Engineer: The target is a protease from Shewanella colwelliana, possibly just one domain of it. The site consists largely of strands, where polar backbone groups lie among aromatic and aliphatic side chains. How can a nanobody replace the water around those polar groups while also fitting the greasy surface beside them?

Target sequence: MQRPTCQLAANSLGHLTFTLDNQTEQIWSLLTWQTPFDAWFSEFITIRHQQTNQKITYQGALAKRAAINADDYLTLPAHSRHVIQLDLSQVYNLSEGHYDVSLISLRLLPHNADLSQPSQEDNFIFVDCPSTQMNIVK

Starting nanobody: QVQLQESGGGLVQAGGSLRLSCAASGTIRSIRILGWYRQAPGKERELVAGISRRGYEIYADSVKSRFTISRDNAKNTVYLQMNSLKPEDTAVYYCAAMKAYTFEVDYWGQGTQVTVSS

A model of the two together, with the target as the first chain:
Amino acid sequence: MQRPTCQLAANSLGHLTFTLDNQTEQIWSLLTWQTPFDAWFSEFITIRHQQTNQKITYQGALAKRAAINADDYLTLPAHSRHVIQLDLSQVYNLSEGHYDVSLISLRLLPHNADLSQPSQEDNFIFVDCPSTQMNIVK
Amino acid sequence: QVQLQESGGGLVQAGGSLRLSCAASGTIRSIRILGWYRQAPGKERELVAGISRRGYEIYADSVKSRFTISRDNAKNTVYLQMNSLKPEDTAVYYCAAMKAYTFEVDYWGQGTQVTVSS
């Protein structure tokens, strides 16, 4: 069945726009951990220099988490678009150059999942954003 | 404990623009999302757009690219810029406040009429 889709776009100042579209008839729940909605408490972005393939070091916080609970989910209503912009320069040292930017997989639960139950981790449906290019100009 | 006051509605021709405002007061620190719902005659109230203090934005597909939500945190006011209005956008628009990302509305405004003539 159709699932939510996501897109990334970056500008020359290191601003990354994350867009998550629920074009389906179903309500979905997104685990917010290790997503743009969790910035900057985890590393969920990989930035690589295109020419050297060097991974740029994440300099932000790395929170330790106990167990997932219902408050850690964001509801995605049917036919909705969700947008957040991040300033990557807050946690990455970016010189002028050309980079590939990617996110780790998003973890979603379909409608009717009981978010209070501890066994939900086995029910995640994964959504990958296509990577994007970022051309930093100073 | 949260009061929401809408303004900016009115009559506009198709293709035109309006800007709605909603000022929030009271115990607003518990509010994660301020936003807009609308209700056309004979239809259920539907989400239009929402915004958090940190700049997370949500839009219904029916209004994406035409409507933009924004927030002035110093004034505790959200704005809905509505461009390229269509007759099907005619509705009462309600400001809404939500304490959680479940989109269960905790507080409603009184509503403001938007009418788009053809």

Analyst: In the starting model, the binder's CDR2 loop makes backbone hydrogen bonds with target Arg81 and Val83, while CDR3 lies against target Leu74, Thr75 and Pro77. All structures and binding effects here are computed, not measured. Numbering is sequential along each chain and follows no antibody scheme. Each mutant is compared with the template, meaning the best design so far.

Engineer: What does Tyr56→Gly do in the binder's CDR2?

Analyst: It gives a large predicted loss. Tyr56 rests against target Phe37, Leu74 and His82 and hydrogen bonds to that histidine. With glycine, the binder cannot be placed reliably, plausibly because the ring's contacts vanish and nothing compensates.

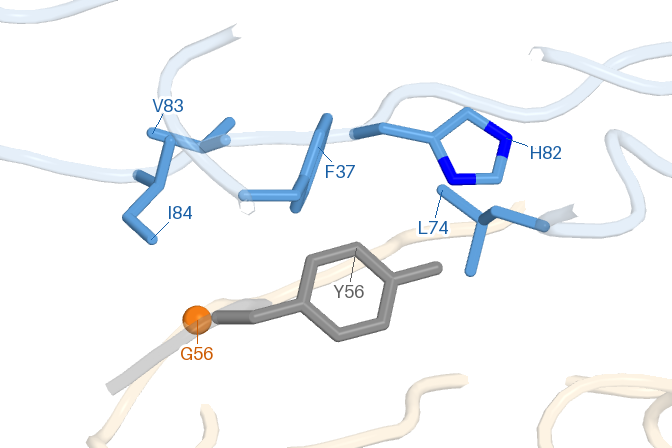
Tyr56→Gly on the template's pose, with the old side chain gray, the new residue orange, and target residues including Phe37, Leu74 and His82 blue. Only one of the repeated predictions is pictured each time, with dashes for its possible hydrogen bonds; the text follows the consensus of the predictions, so the two can differ.

Engineer: And Thr102→Leu, in CDR3?

Analyst: The predicted loss is large here too. Thr102 only grazes target Thr75, yet the mutant has no dependable binding position. So light a contact does not explain the result.

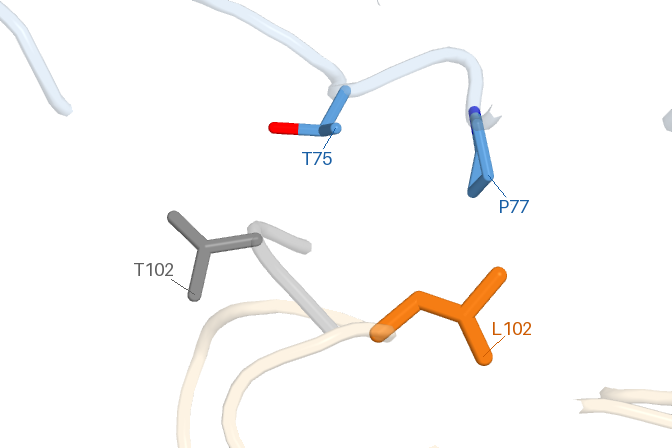
Thr102→Leu on the template's pose, near target Thr75 and Pro77.

Engineer: What about Arg54→Ser, Glu57→Asp and Tyr59→Ile together in CDR2?

Analyst: They bring a large predicted loss. In the template, Arg54 hydrogen bonds to the backbone of target Ala39, while Glu57 and Tyr59 pair backbone to backbone with target Val83 and Arg81, respectively. The mutant's placement is uncertain, and no single substitution can be blamed.

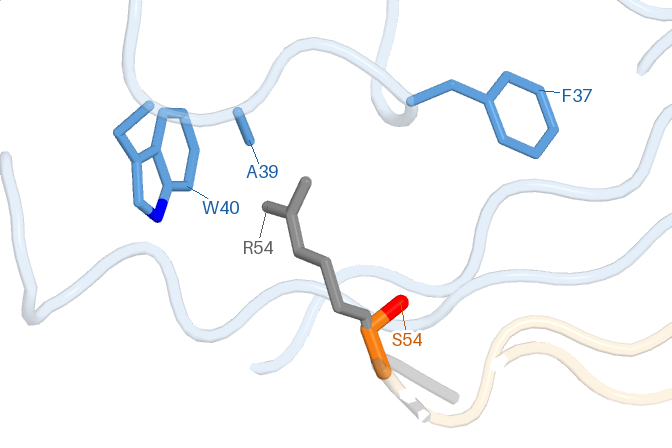
Arg54→Ser on the template's pose, with target Phe37, Ala39 and Trp40.

Engineer: Suppose Tyr56→Gly comes with Ile58→Val in CDR2 and Tyr101→Leu in CDR3.

Analyst: That is a predicted gain, and this mutant becomes the template. Gly56 only brushes target Phe37, Val83 and Ile84. Val58 keeps isoleucine's contact with target His82 but gives up target Pro77 and Ser80. Leu101 retains the packing against target Leu74 and the backbone bond to target Thr75, and adds target Tyr73. The binder's Phe103 now reaches target His82 as well.

Smaller side chains may let the two loops settle differently. Since Gly56 alone is unfavorable, its effect evidently depends on its partners, though this mutant cannot divide the credit.

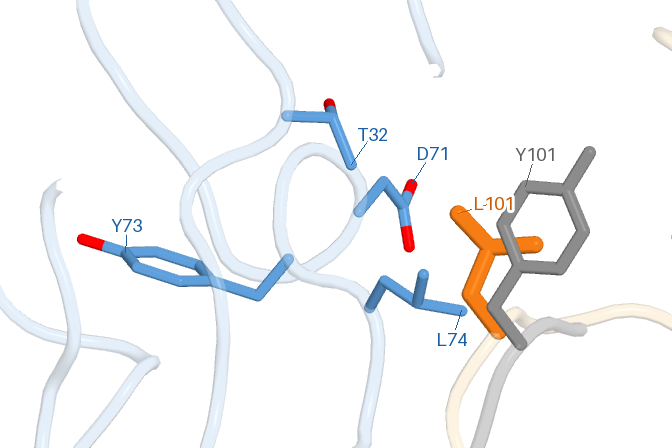
Tyr101→Leu with target Thr32, Asp71, Tyr73 and Leu74.

Engineer: On that template, how does Arg29→Phe in CDR1 fare?

Analyst: It suffers a large predicted loss. Arg29 has no consistent contact with the target, yet phenylalanine leaves the complex poorly defined. The contacts offer no explanation.

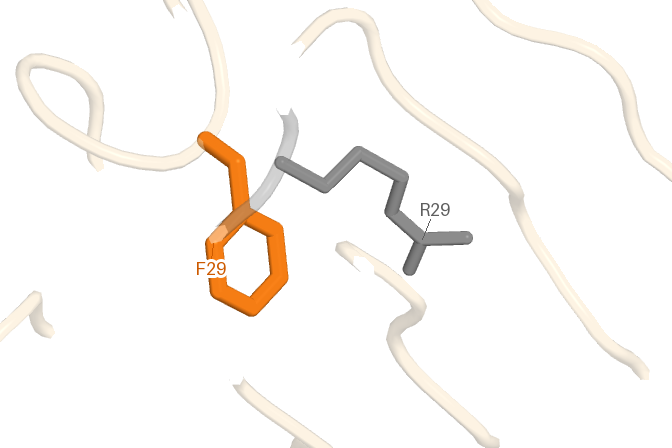
Arg29→Phe, with no target residue near enough to draw.

Engineer: What happens with Thr102→Asn in CDR3?

Analyst: A large loss is predicted. Threonine's light touch on target Thr75 gives way to an uncertain placement of the binder. Both greasy leucine and polar asparagine do badly, so threonine's compact, beta-branched shape may help hold the loop.

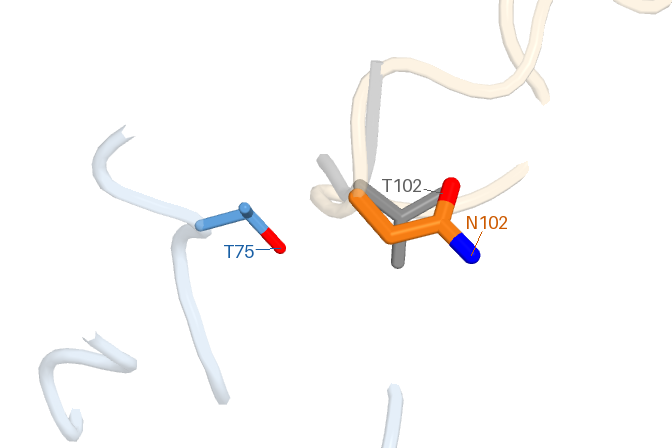
Thr102→Asn beside target Thr75.

Engineer: And Gly55→Ala and Tyr59→Leu in CDR2, with Phe103→Tyr in CDR3?

Analyst: The combination produces a large predicted loss. In the template, Gly55 skims target Val83 and Ile84, Tyr59 bonds to target Arg81, and Phe103 lies against target Thr75, Pro77 and His82. The mutant shifts, and none of the new residues holds a lasting contact. Binder Asp61 also loses a hydrogen bond to target Gln23, and binder Leu101 leaves target Tyr73. Any of the substitutions could drive the movement.

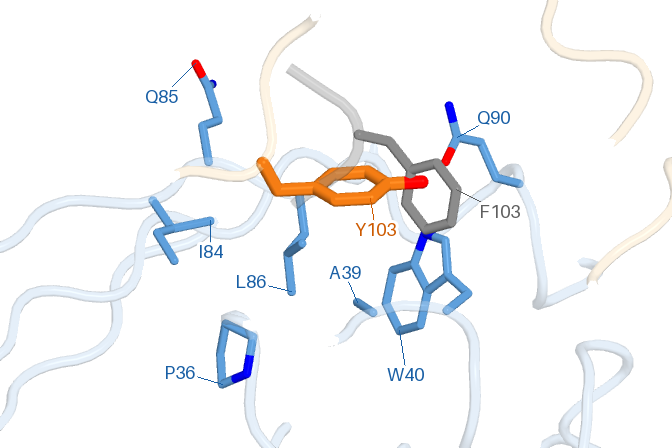
Phe103→Tyr with the template laid onto the mutant's pose, among target residues including Trp40, Ile84 and Leu86.

Engineer: How about Glu57→Phe and Tyr59→Trp in CDR2, plus Phe103→Gln in CDR3?

Analyst: Again the prediction is a large loss. The backbone bonds to target Val83 and Arg81 and the packing around target Pro77 give way to no trustworthy arrangement. Added bulk in CDR2 or a polar amide replacing the CDR3 ring could each be responsible.

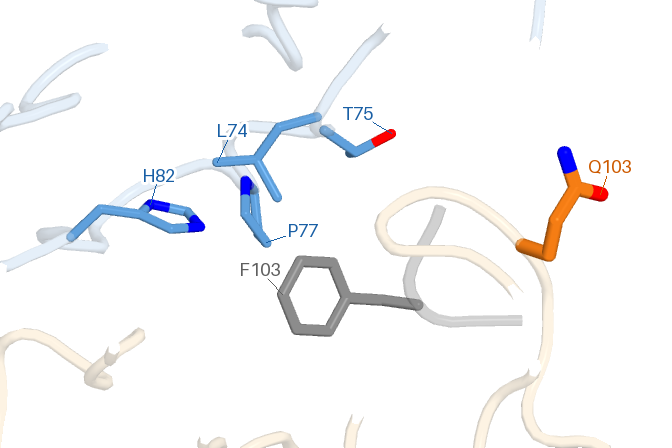
Phe103→Gln on the template's pose, with target Leu74, Thr75, Pro77 and His82.

Engineer: What if Leu101→Tyr restores the starting residue in CDR3?

Analyst: That causes a large predicted loss. Leucine sits against target Tyr73 and Leu74, whereas the tyrosine mutant finds no convincing position. This isolates part of the earlier triple substitution: with Gly56 and Val58 present, Leu101 matters. Tyrosine's longer, rigid side chain may not fit that arrangement.

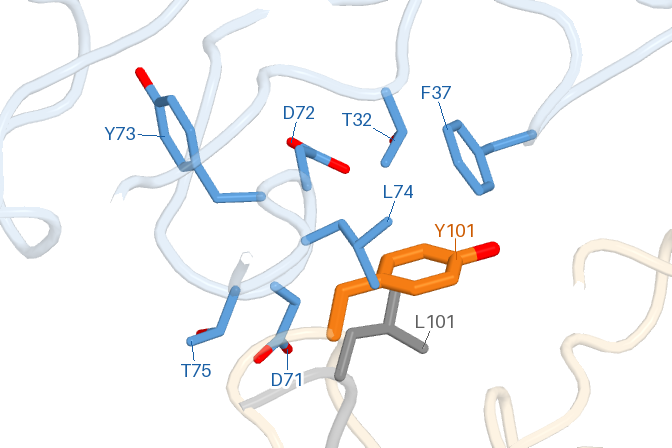
Leu101→Tyr among target residues including Tyr73, Leu74 and Thr75.

Engineer: What comes of Arg54→Tyr in CDR2?

Analyst: A large predicted loss follows. Arginine's hydrogen bond to the backbone of target Ala39 disappears, and tyrosine makes only glancing contact with target Phe37 and Ile84. The ring seems to bring bulk with little useful packing.

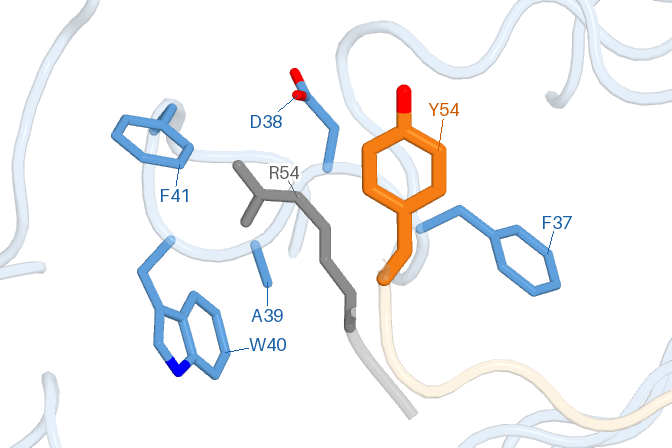
Arg54→Tyr beside the target stretch from Phe37 to Phe41.

Engineer: And Val58→Met, further along that loop?

Analyst: Methionine gives a large predicted loss. Both residues press against target His82, so the contacts do not account for it. Perhaps short, beta-branched valine better supports the extended backbone whose neighboring residues bond to the target.

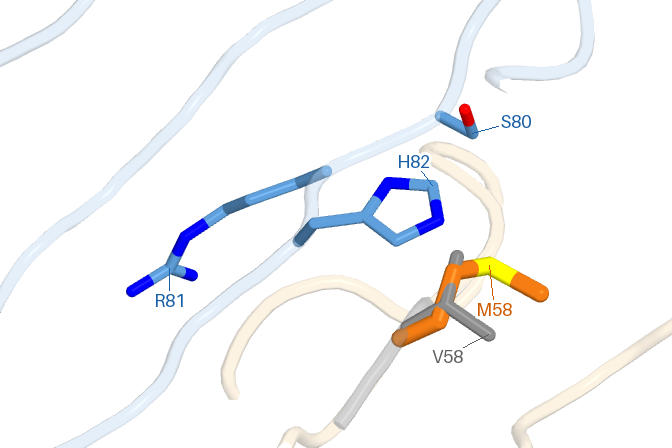
Val58→Met with target Ser80, Arg81 and His82.

Engineer: Take Val58→Leu in CDR2 with Leu101→His and Phe103→Ser in CDR3.

Analyst: Together they incur a large predicted loss. The original side chains cover target Tyr73, Leu74, Thr75, Pro77 and His82, and the mutant cannot be positioned with confidence. Making CDR3 more polar probably sacrifices hydrophobic packing, but the individual effects are not separable.

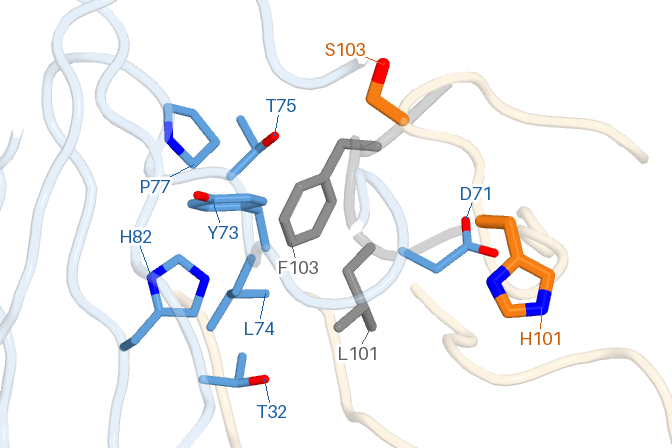
Leu101→His and Phe103→Ser on the template's pose, near target Tyr73, Leu74, Pro77 and His82.

Engineer: What does Tyr59→Glu do by itself in CDR2?

Analyst: It leads to a large predicted loss. Tyr59 bonds to target Arg81 through the backbone, and with glutamate no reliable complex emerges. An acid near arginine might suggest a salt bridge, but paired backbones do not guarantee that the charges meet. Glutamate also favors strand geometry less than tyrosine does.

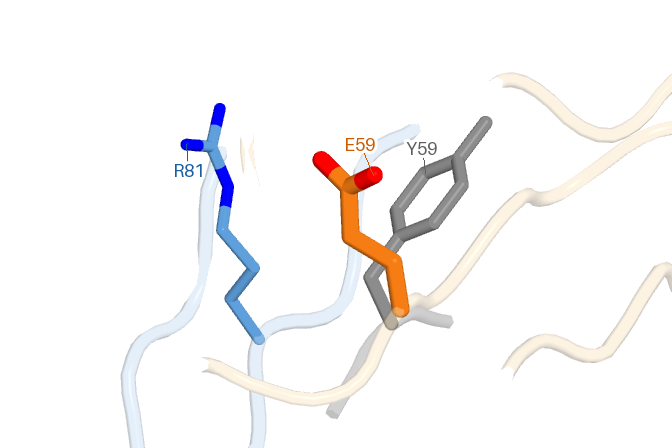
Tyr59→Glu on the template's pose, beside target Arg81.

Engineer: How does Arg54→Val in CDR2 compare?

Analyst: It yields a predicted gain, so Val54 joins the template. The hydrogen bond to target Ala39 goes, and valine just brushes target Phe37 and Ile84. That bond is therefore dispensable in this model. Tyrosine makes the same light contacts with the opposite outcome, so the advantage may lie in a compact nonpolar shape beside these greasy residues.

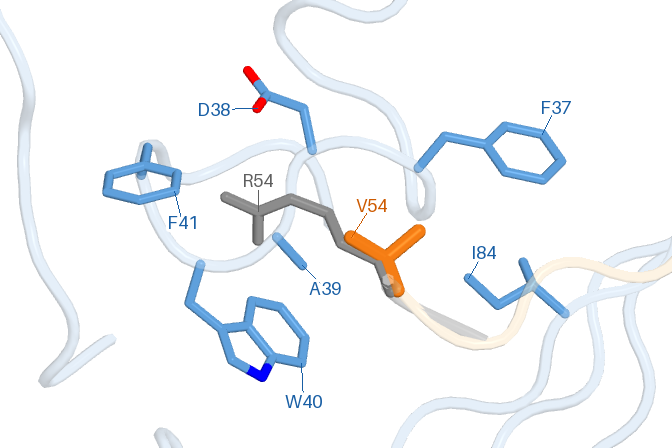
Arg54→Val with target residues including Phe37, Ala39 and Ile84.

Engineer: With Val54 in place, what about Phe103→Val in CDR3?

Analyst: The predicted loss is large. Phenylalanine spans target Thr75, Pro77 and His82, while valine leaves the binder's position unresolved. Being hydrophobic is apparently not enough, and the ring's reach and flat face probably matter.

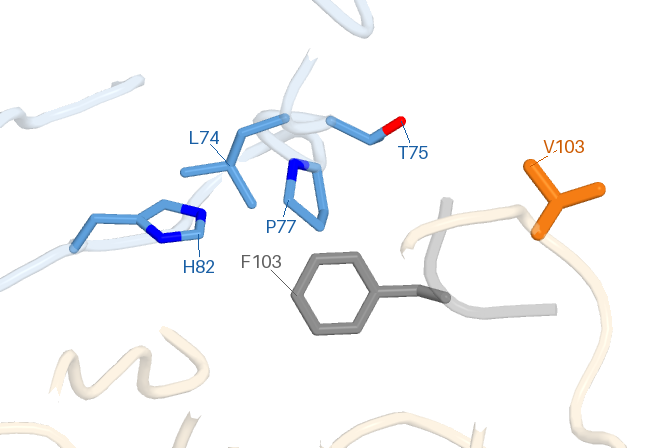
Phe103→Val on the template's pose, with target Leu74, Thr75, Pro77 and His82.

Engineer: And Tyr59→Ser in CDR2?

Analyst: Serine brings a predicted loss. The backbone bond to target Arg81 survives, so that contact does not explain the difference. As the glutamate mutant also suggests, tyrosine may help keep this segment in shape.

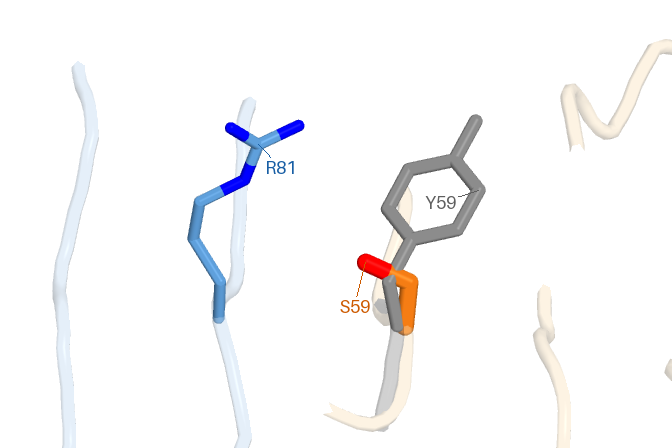
Tyr59→Ser beside target Arg81.

Engineer: What is the effect of Val54→Gly in CDR2?

Analyst: It registers as a predicted loss. Glycine still grazes target Ile84 but no longer touches target Phe37. Less nonpolar surface or a looser loop could be the cause. With arginine and tyrosine also less favored, a modest side chain seems to suit this position.

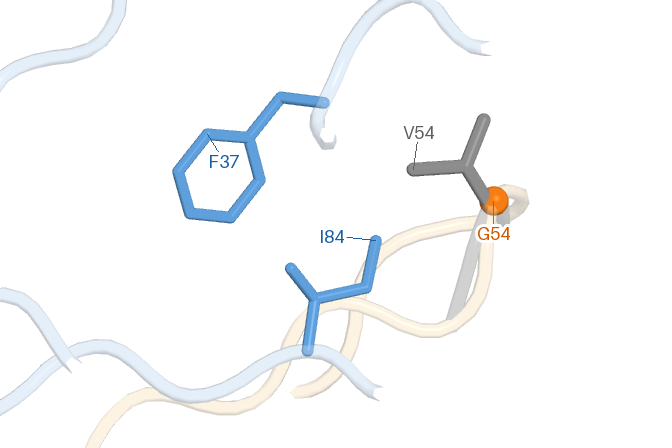
Val54→Gly with target Phe37 and Ile84.

Engineer: How does Leu101→Tyr in CDR3 fare now that the template carries Val54?

Analyst: It remains a large predicted loss. The binder moves: instead of meeting target Tyr73, Leu74 and Thr75, residue 101 lies against target Trp40, Gln90 and Val91 and makes a backbone bond with target Ala61. Binder Phe103 loses target His82. New contacts need not help when they replace a more favorable arrangement.

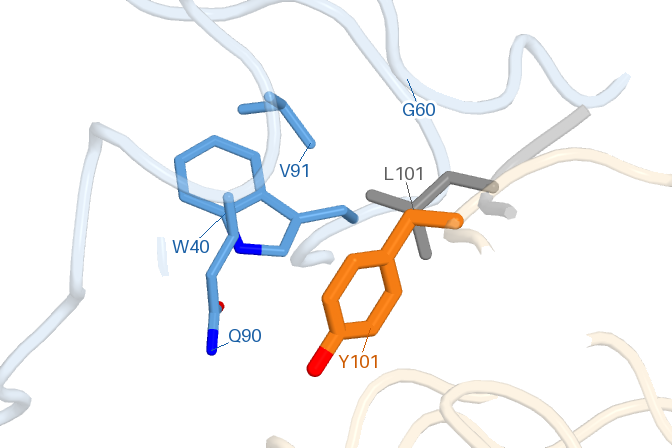
Leu101→Tyr with the template laid onto the mutant's pose, near target Trp40, Gly60, Gln90 and Val91.

Engineer: Which design is best overall?

Analyst: The template carrying Arg54→Val, Tyr56→Gly, Ile58→Val and Tyr101→Leu. It shows a large predicted gain over the start, and its interface is modelled with confidence.

Its sequence: QVQLQESGGGLVQAGGSLRLSCAASGTIRSIRILGWYRQAPGKERELVAGISRVGGEVYADSVKSRFTISRDNAKNTVYLQMNSLKPEDTAVYYCAAMKALTFEVDYWGQGTQVTVSS

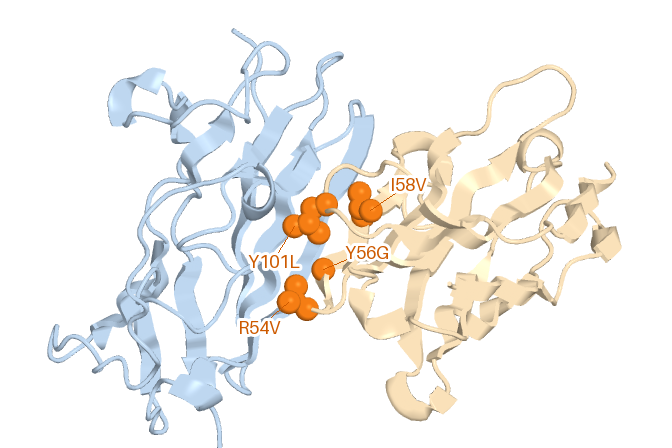
The whole final complex, with the target pale blue, the binder pale orange, and side chains that differ from the start as orange spheres.

Engineer: So what does this target want from a binder?

Analyst: The predictions favor backbone pairing flanked by closely fitted nonpolar side chains. Binder Glu57, Tyr59, framework Asp61 and Leu101 pair with the backbone of target Val83, Arg81, His79 and Thr75, respectively, and Arg32 in CDR1 bonds to the backbone of target Asp71.

For packing, they favor a short branched valine at binder position 58 against target His82, leucine at 101 against target Tyr73 and Leu74, and a phenyl ring at 103 across target Thr75, Pro77 and His82. Elsewhere in the binder they prefer a compact valine at 54 and tyrosine at 59, with Gly56 favored only in company with Val58 and Leu101.

They argue against tyrosine at 54, restoring tyrosine at 101, lengthening 58 to methionine, shrinking 103, or putting glutamate or serine at 59. They also favor keeping binder Arg29 and Thr102, a reminder that a residue with little target contact is not necessarily free to change.